Q: How does a small helical binder cover an exposed, greasy patch while satisfying the charges and backbone groups around it? The patch belongs to ribosomal silencing factor RsfS from Alphaproteobacteria.

The target is: MPKNHFLSLILETLKNDKAENTVAIDLNGKTNIADYMVITSGSSRRKIIAMAEHLQKTIKSTGIKKISVEGGAECDWVLLDAGDIIIHLFRPEIRDFYKLEKIWMTPQSKIVEGSNHQ

The starting minibinder is: DDEEKRRKRLMKLIEFLIQFVDRFIEFVREKGENGESVKDIVRRFKERVDKLKEDIAKSEPKDPKDGREFRKAILRLIFEFPREVRKQ

Folding the sequences together gives this model.
Amino acid sequence: MPKNHFLSLILETLKNDKAENTVAIDLNGKTNIADYMVITSGSSRRKIIAMAEHLQKTIKSTGIKKISVEGGAECDWVLLDAGDIIIHLFRPEIRDFYKLEKIWMTPQSKIVEGSNHQ
Amino acid sequence: DDEEKRRKRLMKLIEFLIQFVDRFIEFVREKGENGESVKDIVRRFKERVDKLKEDIAKSEPKDPKDGREFRKAILRLIFEFPREVRKQ
């Protein structure tokens, strides 16, 4: 089976940078915002910044010209939009607060229970 | 890549944003964080989402630039909303 080369490149870059608890979520069938959402952790603000910079360089080397970045001023959460893949870099405690992976991996029944649809 | 397909993608992104908002509000309630300042943030966020829906509907993006700008706006709201709640 062919591998998603772009996803593999991102995951390898994060592994080499010692990112912690990296998760890749396949968004196919769930939303059209991207093909994958990658969520990972860095132990310090400096590490998160360094990983974000390394990812940007790596992604640009593949010919992707537009990368949107959110979060630089606070550095506890950085969002990189690389088009087909969206990457979230968190401090661990901030990741536990937002729990973004649960939104994508959690059954829609929780959303229905919390909505006005009763 | 026709205009109908582009419009459908933008509406799917809005659906995602709405689901994200609903899920995050549920998360905040589960933590017991439902004070007046949080309610005000939610109200302002919903107004921004409604404005975005209007803009997409009126503009009917004909230029790939418009589609990218709407995508950026959606992702910015996903990033900003939880951070504003956390500041409380």
């Amino acid at each position: 089976m062919p591998k998603n080369h772009f996803l593999s490149l991102i995951l390898e870059t994060l592994k080499n940078d010692k990112a912690e608890n990296t998760v890749a979520i396949d968004l196919n069938g769930k939303t059209n915002i991207a093909d994958y959402m990658v969520i990972t952790s860095g132990s310090s603000r400096r590490k998160i910044i360094a990983m974000a910079e390394h990812l940007q360089k790596t992604i640009k080397s593949t010919g992707i010209k537009k990368i949107s970045v959110e979060g630089g001023a606070e550095c506890d959460w950085v969002l990189l939009d690389a088009g087909d893949i969206i990457i979230h870099l968190f401090r661990p405690e901030i990741r536990d607060f937002y729990k973004l992976e649960k939104i994508w991996m959690t059954p829609q029944s929780k959303i229905v229970e919390g909505s006005n649809h009763q | 890549d026709d205009e109908e397909k582009r419009r459908k993608r933008l509406m799917k992104l809005i659906e995602f944003l709405i689901q994200f908002v609903d899920r995050f509000i549920e998360f905040v309630r589960e933590k017991g964080e439902n004070g007046e300042s949080v309610k005000d943030i939610v109200r302002r966020f919903k107004e921004r989402v409604d404005k975005l829906k209007e803009d997409i509907a009126k503009s009917e993006p004909k230029d790939p630039k418009d589609g990218r700008e709407f995508r950026k706006a959606i992702l910015r709201l996903i990033f900003e909303f939880p951070r504003e709640v956390r500041k409380q």

A: It starts with two helices on the site. Helix 1 lays aromatic rings against target I33 and the stretch from F97 to W104. Helix 3 crosses the target's strands, where W77, L79 and I86 mix with acidic E70 and D81. Every structure and binding outcome here comes from prediction rather than measurement. Each trial makes replacements in the best binder so far, the working design, and is judged against it.

Q: Is F20Y+E33K bad news for binding?

A: Neither good nor bad, by prediction, so the working design stays. In helix 1, binder F20 rests against target L100 and I103; tyrosine keeps both and reaches W104. The binder's new loop lysine only grazes target F97. Position 20 appears to accept either ring.

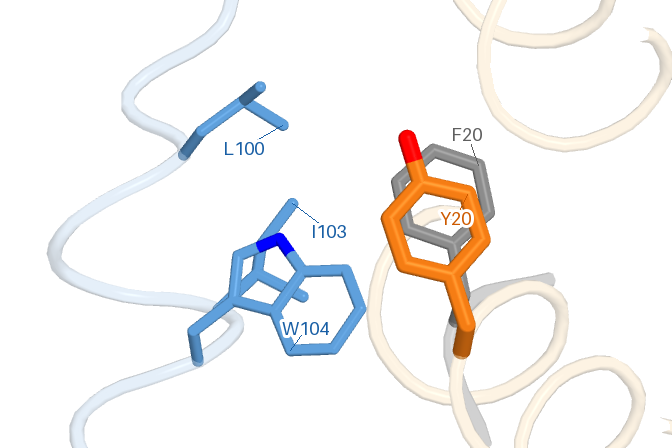
F20Y beside target L100, I103 and W104, with the old side chain gray, the new one orange and target residues blue. Only one of the repeated predictions is pictured each time, with dashes for its possible hydrogen bonds; a bond that most other predictions lack is treated as absent in the text.

Q: I need a binder at least as good as the working design. Does Q19T+E26L+R71H clear that bar?

A: No, it is predicted to fall short. Binder Q19 and E26, in helix 1, have no steady target contacts, whereas R71 in helix 3 forms a salt bridge with target D81 and hydrogen-bonds to the backbone of I33 and G83. Shorter, mostly neutral histidine probably cannot do the same, though the variant has no reliable placement and no replacement is isolated.

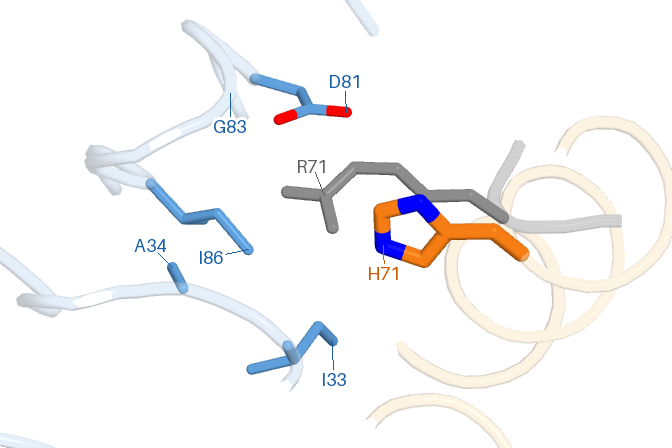
R71H laid onto the earlier pose, near target I33, D81 and G83.

Q: Is it true, as my colleague thinks, that F16L+R76M+I78F binds more poorly?

A: Yes, predicted binding is far poorer, and the binder's position becomes uncertain. Binder F16 normally lies against target I33 and W104, and binder R76 pairs with target E70. Leucine offers less surface and methionine no charge, while phenylalanine adds bulk where binder I78 only skims target I33 and W77. Any of these could contribute.

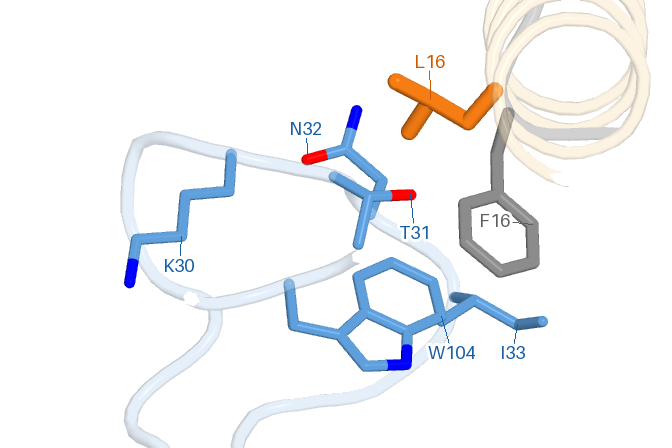
F16L overlaid on the earlier pose, with target T31, I33 and W104.

Q: Which direction does binding move with R71F+I78T+P82A?

A: Downward in the prediction, with no dependable pose. All three lie in helix 3. Phenylalanine cannot supply arginine's polar bonds, threonine makes a marginal contact more polar, and alanine replaces a proline nestled against target W77 and Y98. Losing the arginine is a plausible cause, but remains an inference.

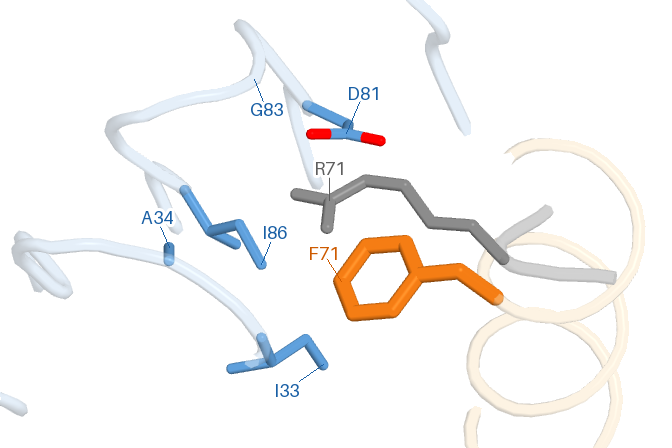
R71F superimposed on the earlier pose, near target I33, D81 and G83.

Q: Is F79K bad news for binding?

A: Yes, predicted binding weakens. Binder F79, in helix 3, spreads across target E70, G71, W77 and L79. Lysine might seem a partner for that glutamate, but the variant finds no convincing placement. A flexible, charged chain is probably a poor substitute for a flat ring here.

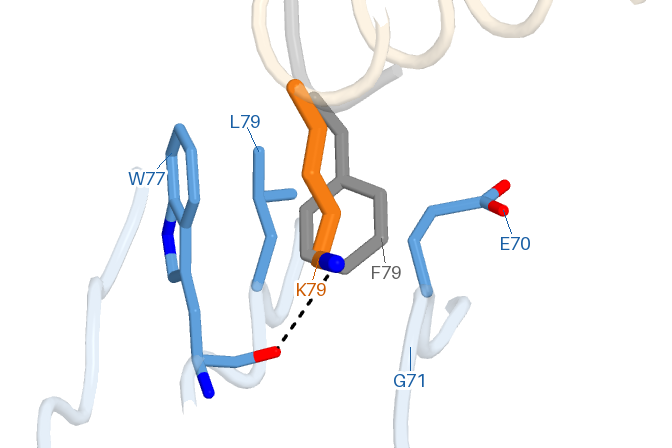
F79K with target E70, G71, W77 and L79.

Q: Does F24W+L75K at least match the working design?

A: No, it falls short in the model, and its contacts cannot be read reliably. Binder L75 sits against target I33, D81 and I86, so lysine may bury a charge between the isoleucines, despite the nearby acid. Tryptophan might also crowd target F97 and Y98, which binder F24 touches from helix 1.

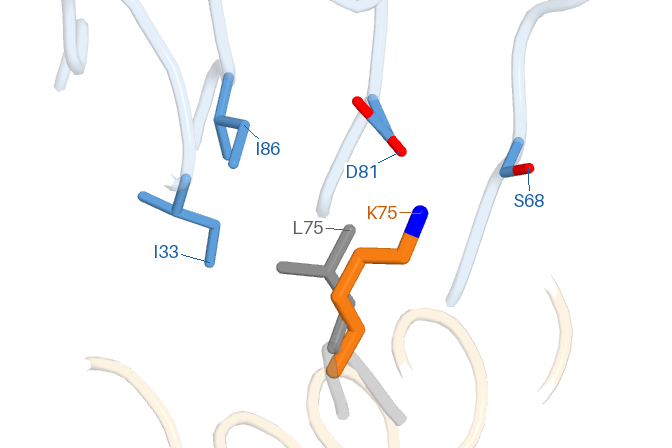
L75K laid onto the earlier pose, among target I33, S68, D81 and I86.

Q: My colleague expects L13M+F27I to bind more poorly. Is that so?

A: No, it is predicted to bind more strongly and becomes the working design. In helix 1, methionine keeps leucine's contact with target I33 and extends to N32. Isoleucine gives up target F97 but retains K99. Elsewhere, binder R9 gains a backbone hydrogen bond to target N32, and binder F20 reaches target W104. The helix may settle better, though neither replacement can be credited alone.

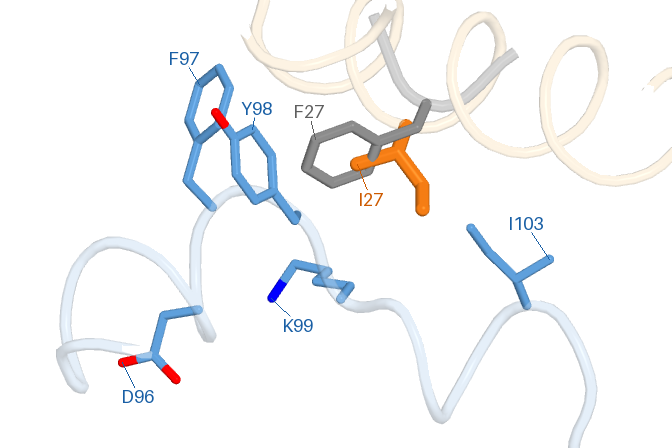
F27I beside target F97, K99 and I103.

Q: Which way does binding move with F79Y?

A: Upward, as modelled, and the tyrosine is carried forward. It preserves the ring's contacts with target E70, G71, W77 and L79 and adds a hydrogen bond to the W77 backbone. That polar anchor seems to outweigh the contacts lost between binder I27 and target K99, and between binder R86 and target I94.

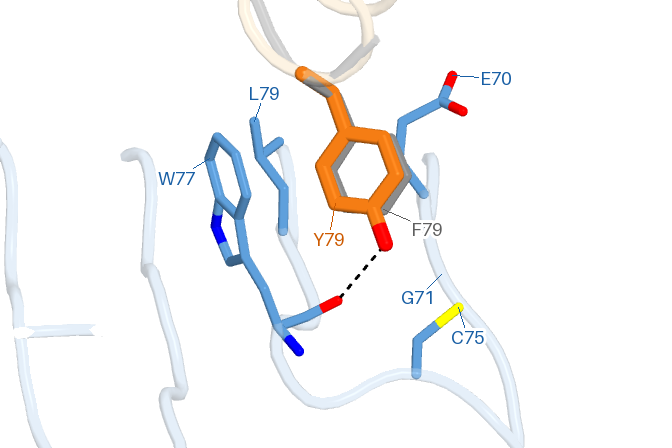
F79Y against target E70, G71, W77 and L79.

Q: Is R9G+F20A bad news?

A: Yes, very bad news for predicted binding. Alanine still touches target W104 but loses L100 and I103, probably leaving a hydrophobic gap. Glycine keeps the backbone bond to target N32, which binder M13 now also touches. The missing ring is the clearer suspect, although glycine could loosen helix 1.

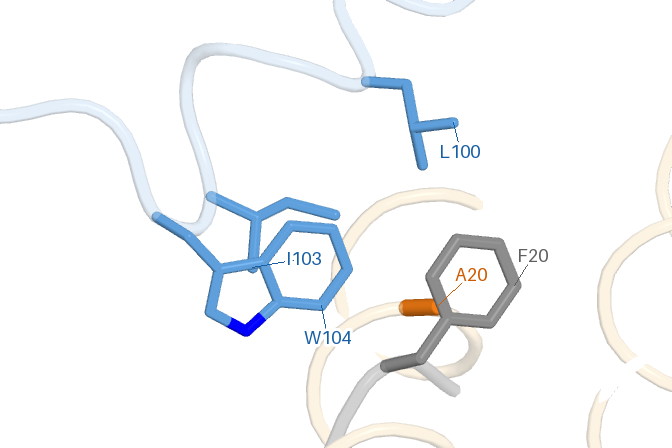
F20A beside target L100, I103 and W104.

Q: Does R23E+V49I+R86A clear the bar set by the working design?

A: Yes, it surpasses it in the prediction, and all three are kept. Binder position 23 still touches target I103, position 49 in helix 2 has no steady target contact, and alanine in helix 3 meets target F97 and Y98 as arginine does. These contacts do not explain the gain; reduced positive charge or better internal packing might.

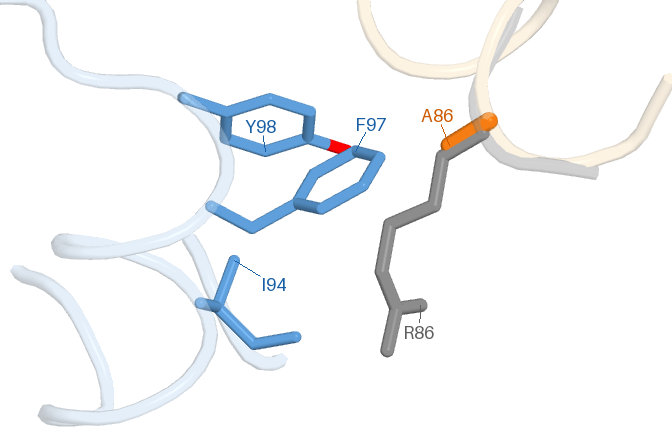
R86A near target I94, F97 and Y98.

Q: Is my colleague justified in expecting weaker binding from K12M+R76P?

A: Yes, computed binding is far weaker, with no trustworthy pose. Binder K12 only brushes target N32, but binder R76 lies against target E70 and pairs with its charge. Proline removes that pairing and lacks the backbone hydrogen a helix uses, so it may distort helix 3 here.

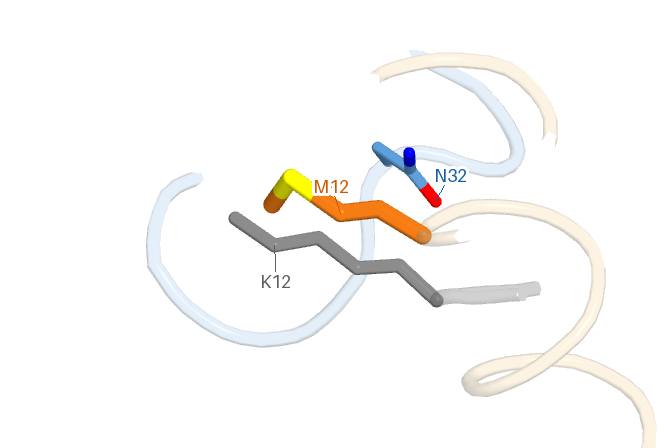
K12M overlaid on the earlier pose, beside target N32.

Q: Where does binding go with R71H+I78Y?

A: Sharply downward, by prediction, leaving the binder's placement unresolved. Histidine again removes the arginine that ties helix 3 to target D81 and the nearby backbone. Tyrosine may be too bulky where binder I78 lightly touches target I33, W77 and W104. Their effects cannot be separated.

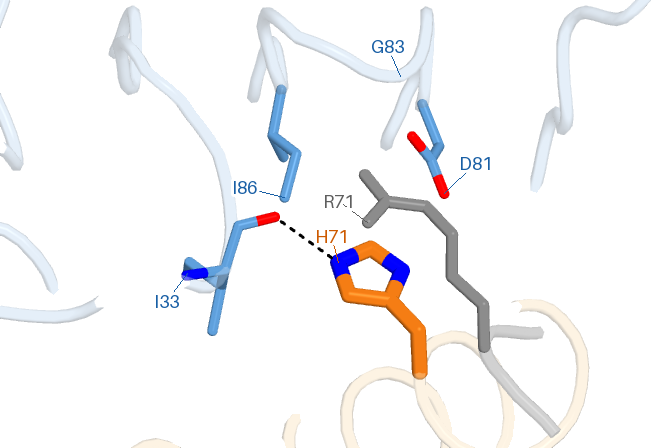
R71H with target I33, D81, G83 and I86.

Q: Does D22M spell bad news for binding?

A: Yes, predicted binding drops. Neither residue at this helix 1 position makes a steady target contact, so the interface offers no explanation. An effect on the binder's own structure or charge is possible.

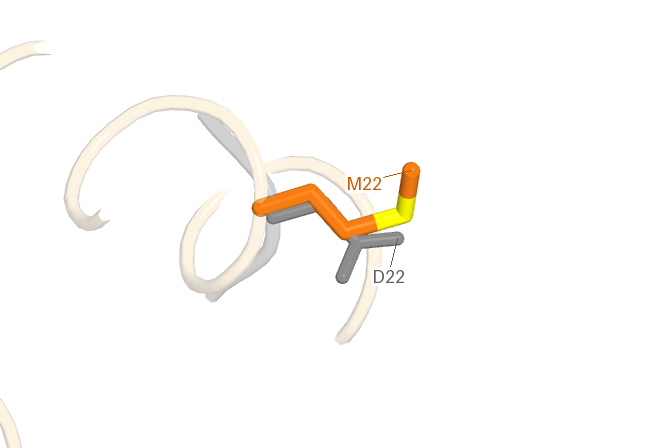
D22M on the binder, with no target residue close enough to be drawn.

Q: Is M13E+E23N at least as good as the working design?

A: No, it is predicted to fall short. The new side chains still touch target I33 and I103 respectively, but binder R9 loses its backbone bond to target N32. A carboxylate against hydrophobic target I33 may unsettle that end of helix 1, though the asparagine could contribute.

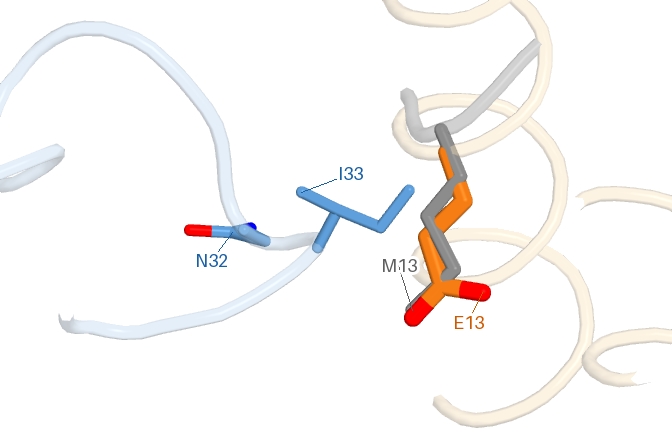
M13E beside target N32 and I33.

Q: My colleague suspects R9A+Y79K binds more poorly. Do the predictions agree?

A: Yes, far more poorly. Alanine preserves the backbone bond to target N32. Lysine keeps target E70 and W77, including the backbone hydrogen bond, but loses G71 and L79. A new salt bridge from binder R83 to target E74 does not compensate. Together with F79K, this suggests that hydrogen bonding cannot replace the ring's broad coverage.

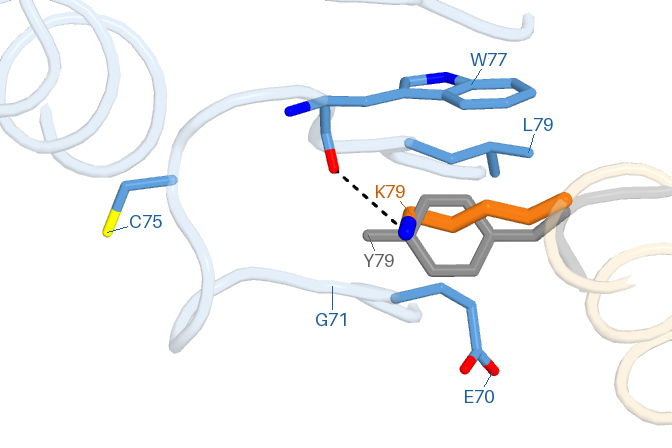
Y79K against target E70, G71, W77 and L79.

Q: Which direction does binding take with R83F?

A: Steeply downward in the model. Binder R83, in helix 3, lies against target W77; phenylalanine loses that contact and scarcely reaches target C75. Arginine's long chain and positive charge may suit the tryptophan ring and its acidic surroundings better than a rigid hydrophobe does.

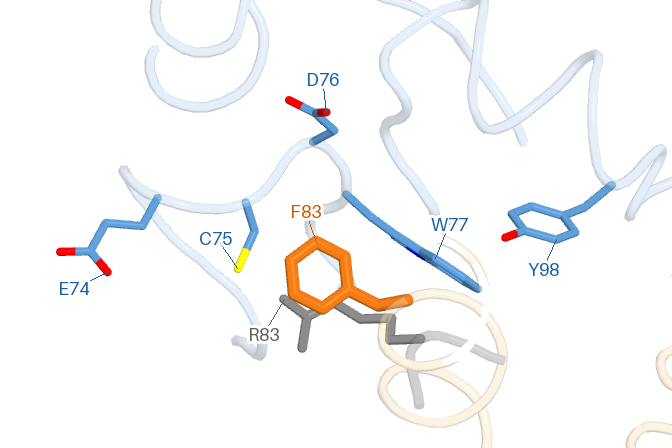
R83F near target E74, C75, D76 and W77.

Q: Is K12E+A86L bad news for binding?

A: Neither good nor bad, as predicted, so neither replacement is kept. Glutamate turns a glancing contact with target N32 into a hydrogen bond, while leucine retains target Y98 and loses F97. The effects may cancel, or both may be small.

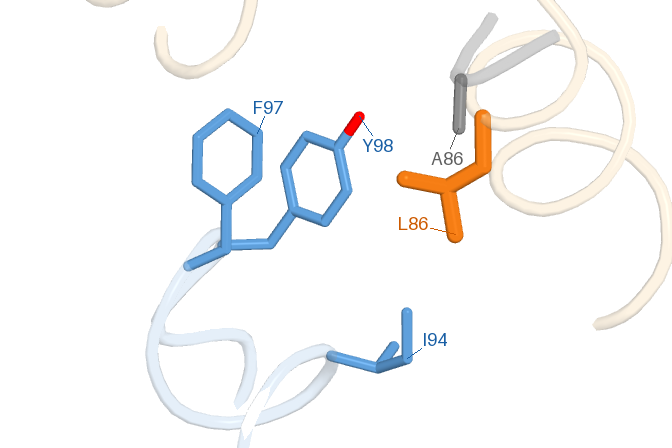
A86L near target I94, F97 and Y98.

Q: Which design comes out best overall?

A: The one carrying L13M+R23E+F27I+V49I+F79Y+R86A. It has a confidently modelled interface and is predicted to bind far better than the start.

Its sequence is: DDEEKRRKRLMKMIEFLIQFVDEFIEIVREKGENGESVKDIVRRFKERIDKLKEDIAKSEPKDPKDGREFRKAILRLIYEFPREVAKQ

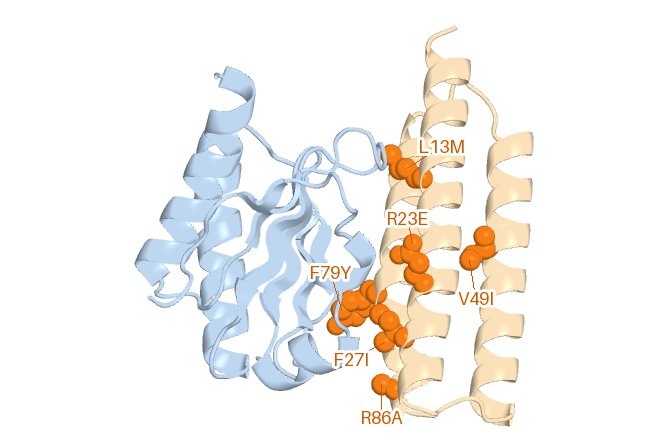
The whole final complex, with the target pale blue, the binder pale orange and side chains that differ from the start as orange spheres.

Q: What does this target want from a binder?

A: The predictions favor broad hydrophobic coverage secured by polar bonds. On helix 3, the clearest preferences are tyrosine at binder position 79, covering the target's strands and bonding to its W77 backbone, and arginine at 83 against that same tryptophan. Combined replacements also suggest keeping binder R71 for target D81 and the nearby backbone, binder R76 for target E70, and nonpolar binder L75 and P82.

On helix 1, they favor methionine at 13 and a ring at 16 over target I33, with phenylalanine or tyrosine at 20 against target L100, I103 and W104. Binder F24 and I27 extend that coverage, and binder E30 pairs with target K102 in the final model. Binder position 86 seems more permissive.

They argue against lysine at binder position 79, phenylalanine at 83 and methionine at 22, even though that position lies off the interface. Less directly, they disfavor shrinking the rings at 16 and 20, putting charge at 13 or 75, enlarging 78, and placing proline at 76.